# An antibody Fv against a PIN domain-containing protein

The site on this Bacteroidota PIN domain-containing protein posed a mixed chemical problem. Its helices presented aromatic and aliphatic side chains, while the adjoining loops carried both acidic and basic groups. An antibody had to cover the nonpolar surface while compensating any polar groups it took out of water. All structures and binding outcomes described here were computed, and none was measured in an assay.

Target sequence: MVLDTNLVIGYIRRGQSLPTRAIISVIVAAELEAFALKADWGYQKVYVMRTIFERFPPISISEELIPTYAFLDAYSQGKLKETPLLPGVSARNMGKNDLWLAATALYFDEELHTADNDFDHLHGAGVLVVKSV

Starting Fv: VH: DVQLQESGPSLVKPSQTLSLTCSVTGDSISLGHWSWIRKFPGNRLEYMGYVQIGGLDFYNPSLKSRISITRDTSKNQYYLDLNSVTTEDTATYYCANLRYGYWGQGTLVTVSA VL: DIVLTQSPATLSVTPGNSVSLSCRASQSVTDNLHWYQQKSHESPRLLIKAADELESGIPSRFSGSGSGTDFTLSINSVETEDFGMYFCQQSKIKPYTFGGGTKLEIK

Numbering is sequential along each chain and follows no antibody scheme. Antibody residues are marked heavy or light, and the others belong to the target.

In the starting model, heavy Ile53 and Leu56 lay against the target's Phe71. Heavy His33 and light Lys94 hydrogen-bonded to the target's backbone, heavy Arg99 reached its acidic loop, and light Glu53 paired with its Arg21. Each candidate was built from and compared with the best design so far, called the parent.

## The Arg21 loop and the Phe71 patch

The first candidate combined heavy serine 30 to alanine with light aspartate 31 to threonine. The serine had no lasting contact, and the aspartate rested against Arg21. The pair scored above the starting design and became the parent. Light Thr31 hydrogen-bonded to the Thr20 backbone, and light Asp52 also bonded to Thr20. Heavy Arg99 traded its backbone bond at Asp109 for packing against Glu111. A better polar fit around Thr20 may have helped, although neither substitution was tested alone.

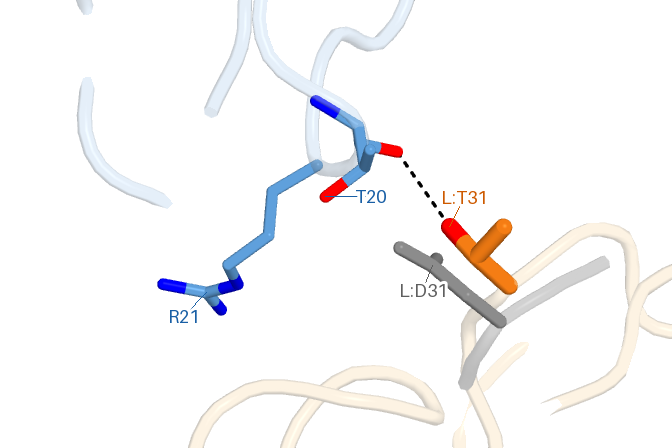
Light aspartate 31 to threonine beside the target's Thr20 and Arg21, with the old side chain gray, the new one orange and target residues blue. Dashes in these pictures mark polar contacts in a single prediction; a bond that most other predictions lack is treated as absent in the text.

Heavy glycine 54 to glutamine came with heavy leucine 56 to methionine. The glycine had grazed Phe71, while the leucine covered Pro67, Thr68 and Phe71. This candidate scored far below the parent. The glutamine hydrogen-bonded to Glu82, but the methionine missed Pro67, and both light-chain bonds to Thr20 disappeared. Losing either the leucine's branched shape or the glycine's backbone freedom could have been responsible.

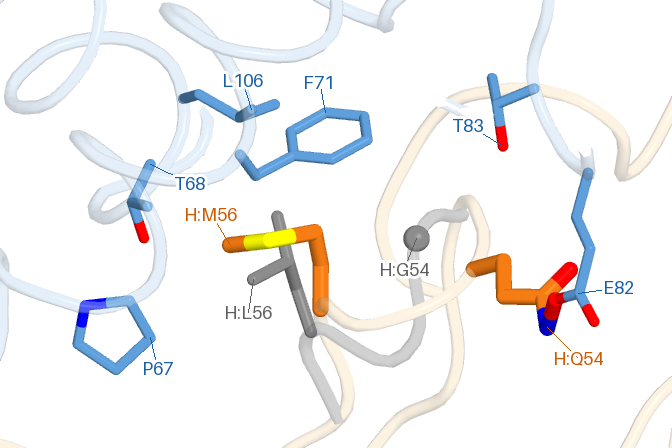
Heavy leucine 56 to methionine and glycine 54 to glutamine, with the target's Pro67, Thr68, Phe71 and Glu82.

Light threonine 31 to aspartate, a reversion, was paired with light glutamate 53 to methionine. The threonine had bonded to the Thr20 backbone, and the glutamate had formed a salt bridge with Arg21. The combination underperformed the parent in silico. Both new residues lay against Arg21, but the salt bridge and the bonds to Thr20 were gone. Packing alone was probably a poor replacement for those polar interactions.

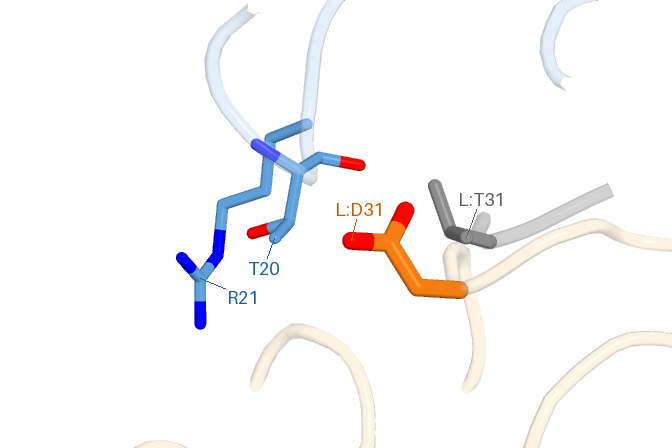
Light threonine 31 to aspartate near the target's Thr20 and Arg21.

## The helix end from Leu106 to Asp109

Heavy phenylalanine 58 to tyrosine altered a residue with no persistent target contact. The candidate scored about level with the parent and was not kept. The tyrosine also stayed unengaged, so its added hydroxyl apparently found no partner.

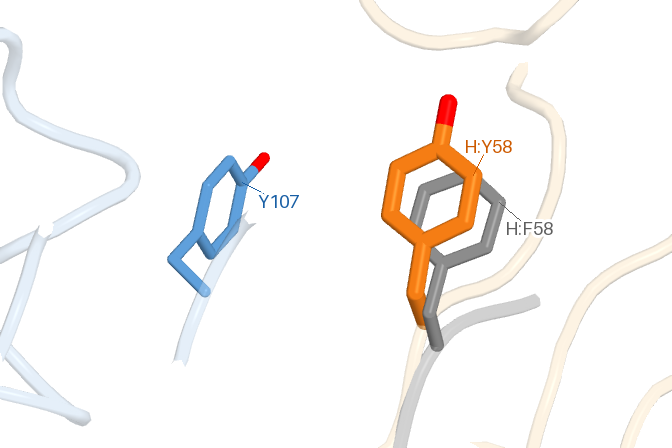
Heavy phenylalanine 58 to tyrosine, with the target's Tyr107.

Heavy asparagine 97 to aspartate changed a side chain that had only brushed Asp109. In silico, it underperformed the parent by a wide margin. The new carboxylate sat close to that of Asp109, and heavy Ile53 lost its packing on Phe71. Repulsion between the acids was the likely cause, and a new salt bridge from heavy Arg99 to Asp109 did not make up for the loss.

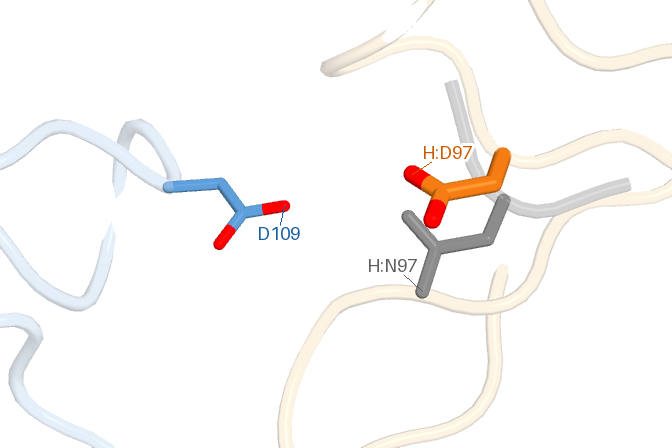
Heavy asparagine 97 to aspartate beside the target's Asp109.

Heavy histidine 33 to glutamine replaced a ring that hydrogen-bonded to the Leu106 backbone and leaned on Asp109. This candidate outperformed the parent in silico and took its place. The glutamine kept both contacts and added a bond to the Tyr107 backbone, suggesting that a flexible amide fitted the helix end better than the rigid ring. The gain came even though the light chain's bonds to Thr20 lapsed, as did heavy Arg99's packing against Glu111.

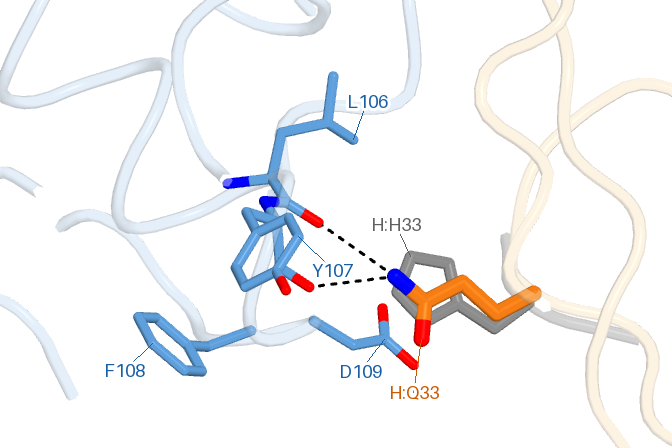
Heavy histidine 33 to glutamine, with the target's Leu106, Tyr107, Phe108 and Asp109.

## The surface across Phe71, Thr83 and Tyr107

Heavy isoleucine 53 to threonine accompanied light aspartate 52 to asparagine. The isoleucine had rested on Phe71 and Thr83, whereas the aspartate no longer held a stable contact. The result scored below the parent. The threonine only skimmed Phe71, Thr83 and Ala125, and the asparagine scarcely reached Thr20. The smaller, more polar threonine plausibly gave up useful nonpolar packing, though its effect was not isolated.

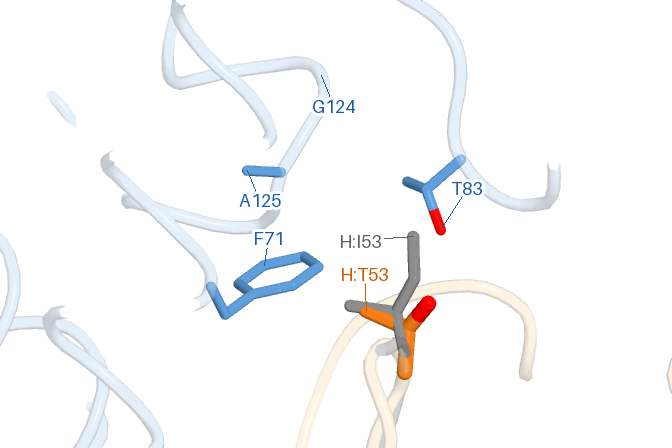
Heavy isoleucine 53 to threonine among the target's Phe71, Thr83, Gly124 and Ala125.

Another candidate joined heavy isoleucine 53 to leucine with light lysine 94 to glycine. The isoleucine had touched Phe71 and Thr83, and the lysine had lain along Tyr107 and bonded to its backbone. Together they scored far below the parent. The leucine retained both contacts and added Ala125, but the glycine made none that lasted. Losing the hold on Tyr107 was the most visible explanation, although the leucine's different branching may also have contributed.

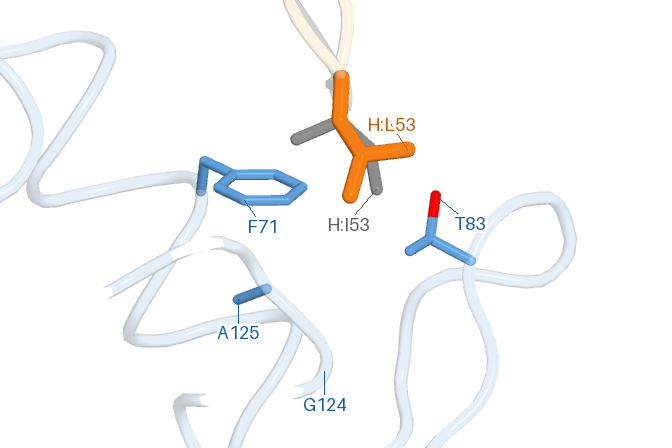
Heavy isoleucine 53 to leucine among the target's Phe71, Thr83, Gly124 and Ala125.

Heavy glutamine 33 to arginine was tried with light threonine 31 to aspartate. The glutamine had bonded to the backbones of Leu106 and Tyr107, while the threonine now only grazed Thr20 and Arg21. The pair roughly matched the parent, which was retained. The arginine made the same backbone bonds and the aspartate met Arg21. Heavy Arg99 regained its bond to the Asp109 backbone as light Lys94 lost its bond to Tyr107. Heavy position 33 thus seemed to accept another flexible hydrogen-bond donor.

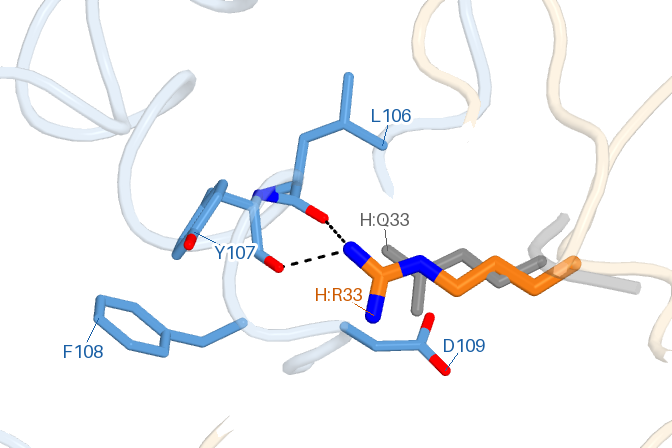
Heavy glutamine 33 to arginine, with the target's Leu106, Tyr107, Phe108 and Asp109.

## The light-chain loops near Tyr107 and Glu110

Light isoleucine 93 to threonine affected a position without a regular target partner. Its score was essentially unchanged from the parent's, and it was set aside. The threonine also made no stable contact, consistent with a position outside the working interface.

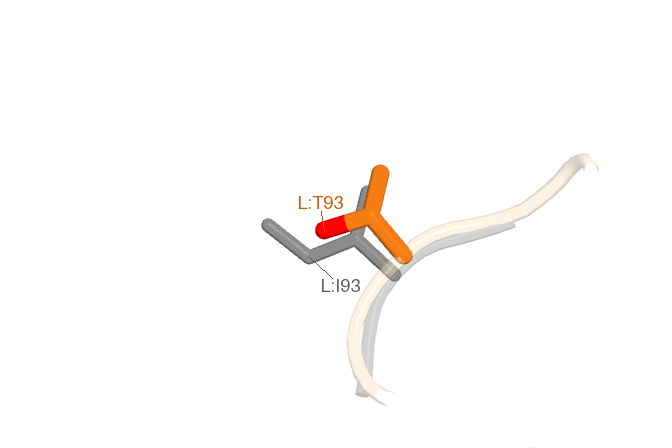
Light isoleucine 93 to threonine, with no target residue near enough to be drawn.

Light asparagine 32 to tyrosine enlarged a residue that just reached Glu110. It scored neither clearly above nor below the parent and was not adopted. The tyrosine bonded to the Arg21 backbone and settled against Ile23 and Glu110, while light Thr31 recovered its Thr20 bond. The contacts did not explain why these additions brought no gain.

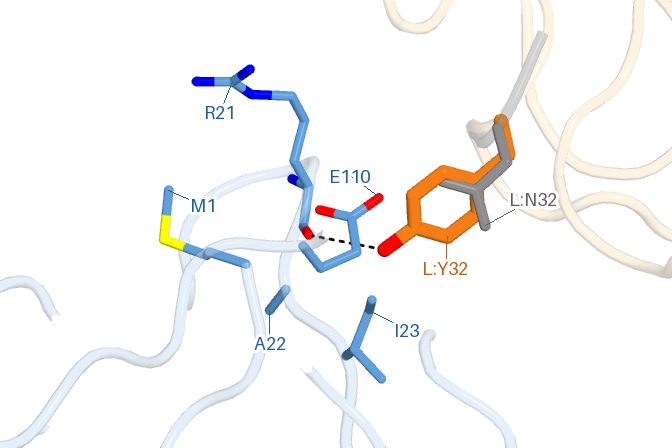
Light asparagine 32 to tyrosine, with the target's Arg21, Ile23 and Glu110.

Light lysine 94 to tyrosine exchanged the residue that packed against Tyr107 and bonded to its backbone. This single substitution underperformed the parent in silico. The tyrosine made both kinds of contact too, so these left the drop unexplained. Lysine's flexibility or positive charge may have mattered, and the earlier glycine had also lacked that long, charged side chain.

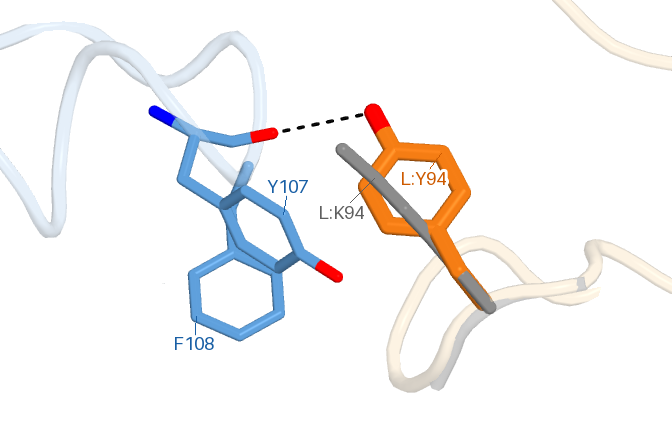
Light lysine 94 to tyrosine beside the target's Tyr107 and Phe108.

## The helical face and its charged border

Heavy tyrosine 50 to lysine was combined with heavy leucine 56 to phenylalanine. The tyrosine had lightly touched Tyr107, and the leucine had spanned Pro67, Thr68 and Phe71. The candidate scored far below the parent. Its placement on the target was too uncertain for new contacts to be assigned. A poorly accommodated charge or an oversized ring were possible causes, but both remained conjecture.

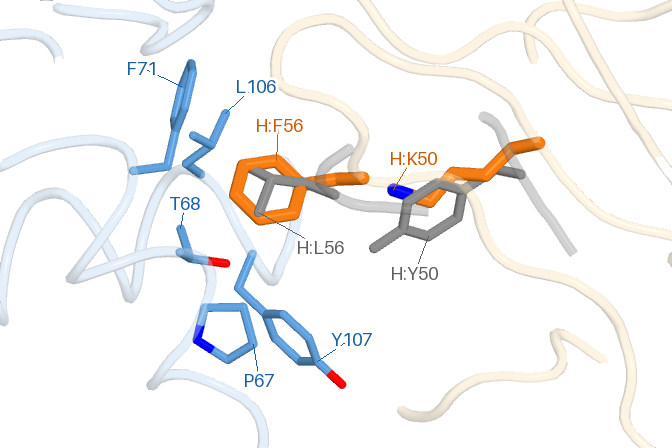
Heavy leucine 56 to phenylalanine and tyrosine 50 to lysine, with the target's Pro67, Thr68, Phe71, Leu106 and Tyr107.

Heavy arginine 99 to histidine came with light alanine 50 to tyrosine. The arginine had lain against Asp109 and Leu128, and the alanine against Arg21. In silico the candidate was about even with the parent, which stayed. Both replacements preserved that packing, and the histidine bonded to the Asp109 backbone while the tyrosine bonded to Glu110. Contacts with Thr20 also returned. These positions appeared to tolerate rings, at least together.

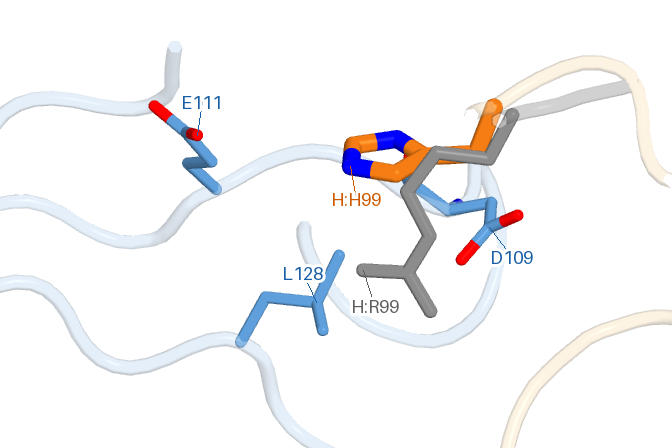
Heavy arginine 99 to histidine, with the target's Asp109, Glu111 and Leu128.

Light asparagine 32 to lysine revisited the marginal contact with Glu110. It scored on a par with the parent and was not carried forward. The lysine formed a salt bridge with Glu110, and heavy Arg99 bonded to the Asp109 backbone. The cost of stripping water from these groups may have offset their attraction, as it might have for the tyrosine's polar contact.

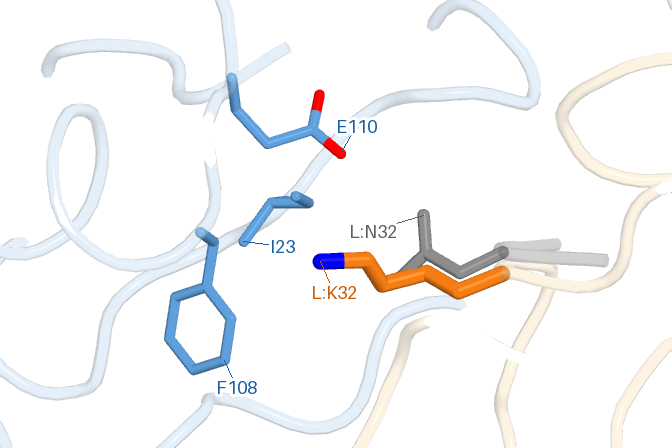
Light asparagine 32 to lysine, with the target's Ile23, Phe108 and Glu110.

Heavy isoleucine 53 to leucine recurred alongside light alanine 50 to leucine. The isoleucine had contacted Phe71 and Thr83, and the alanine Arg21. This pairing scored below the parent. All those contacts survived and heavy Leu53 added Ala125, so no lost interaction accounted for the result. Both candidates with heavy Leu53 had fallen behind, hinting at a preference for isoleucine's shape, but each carried a second substitution.

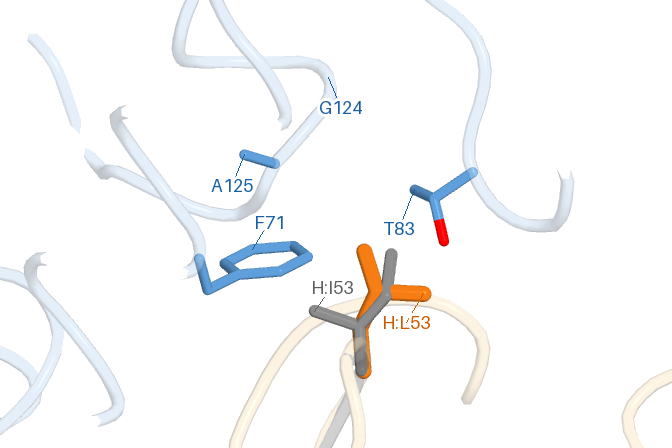
Heavy isoleucine 53 to leucine, with the target's Phe71, Thr83, Gly124 and Ala125.

## The whole interface

The best design carried heavy serine 30 to alanine, heavy histidine 33 to glutamine and light aspartate 31 to threonine. It scored above the starting Fv, and its interface was predicted with moderate confidence.

Final Fv: VH: DVQLQESGPSLVKPSQTLSLTCSVTGDSIALGQWSWIRKFPGNRLEYMGYVQIGGLDFYNPSLKSRISITRDTSKNQYYLDLNSVTTEDTATYYCANLRYGYWGQGTLVTVSA VL: DIVLTQSPATLSVTPGNSVSLSCRASQSVTTNLHWYQQKSHESPRLLIKAADELESGIPSRFSGSGSGTDFTLSINSVETEDFGMYFCQQSKIKPYTFGGGTKLEIK

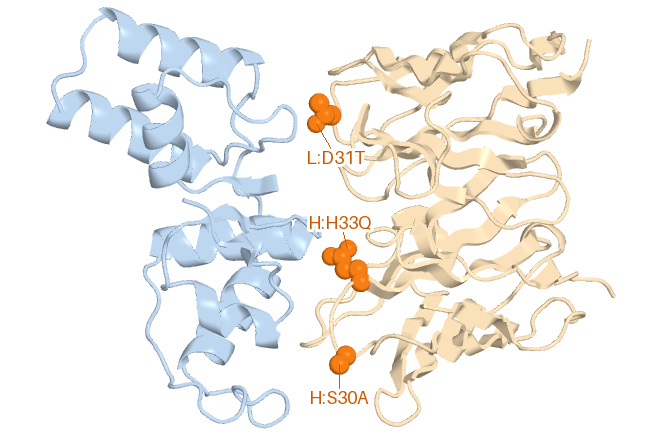
The final complex, with the target pale blue, the antibody pale orange and side chains that differ from the start as orange spheres.

The predictions favored flexible hydrogen-bond donors facing the backbone of the target's Leu106 and Tyr107: glutamine at heavy 33, or possibly arginine, and lysine at light 94. Over Phe71 they favored the branched aliphatic side chains of heavy Ile53 and Leu56, though every alternative there came with another substitution. Similar caution applied to keeping light Glu53 opposite Arg21 and light Thr31 near Thr20. Heavy Leu31 on Gly126, heavy Arg99 on Asp109 and Leu128, and light Ala50 on Arg21 completed the modelled interface.

The predictions argued most directly against an acid at heavy 97, beside Asp109, and against exchanging light Lys94 for tyrosine. Extra bonds to Glu110 brought no clear gain in predicted binding. The favored binder satisfied the backbone at the helix end while keeping its nonpolar cover over Phe71 intact.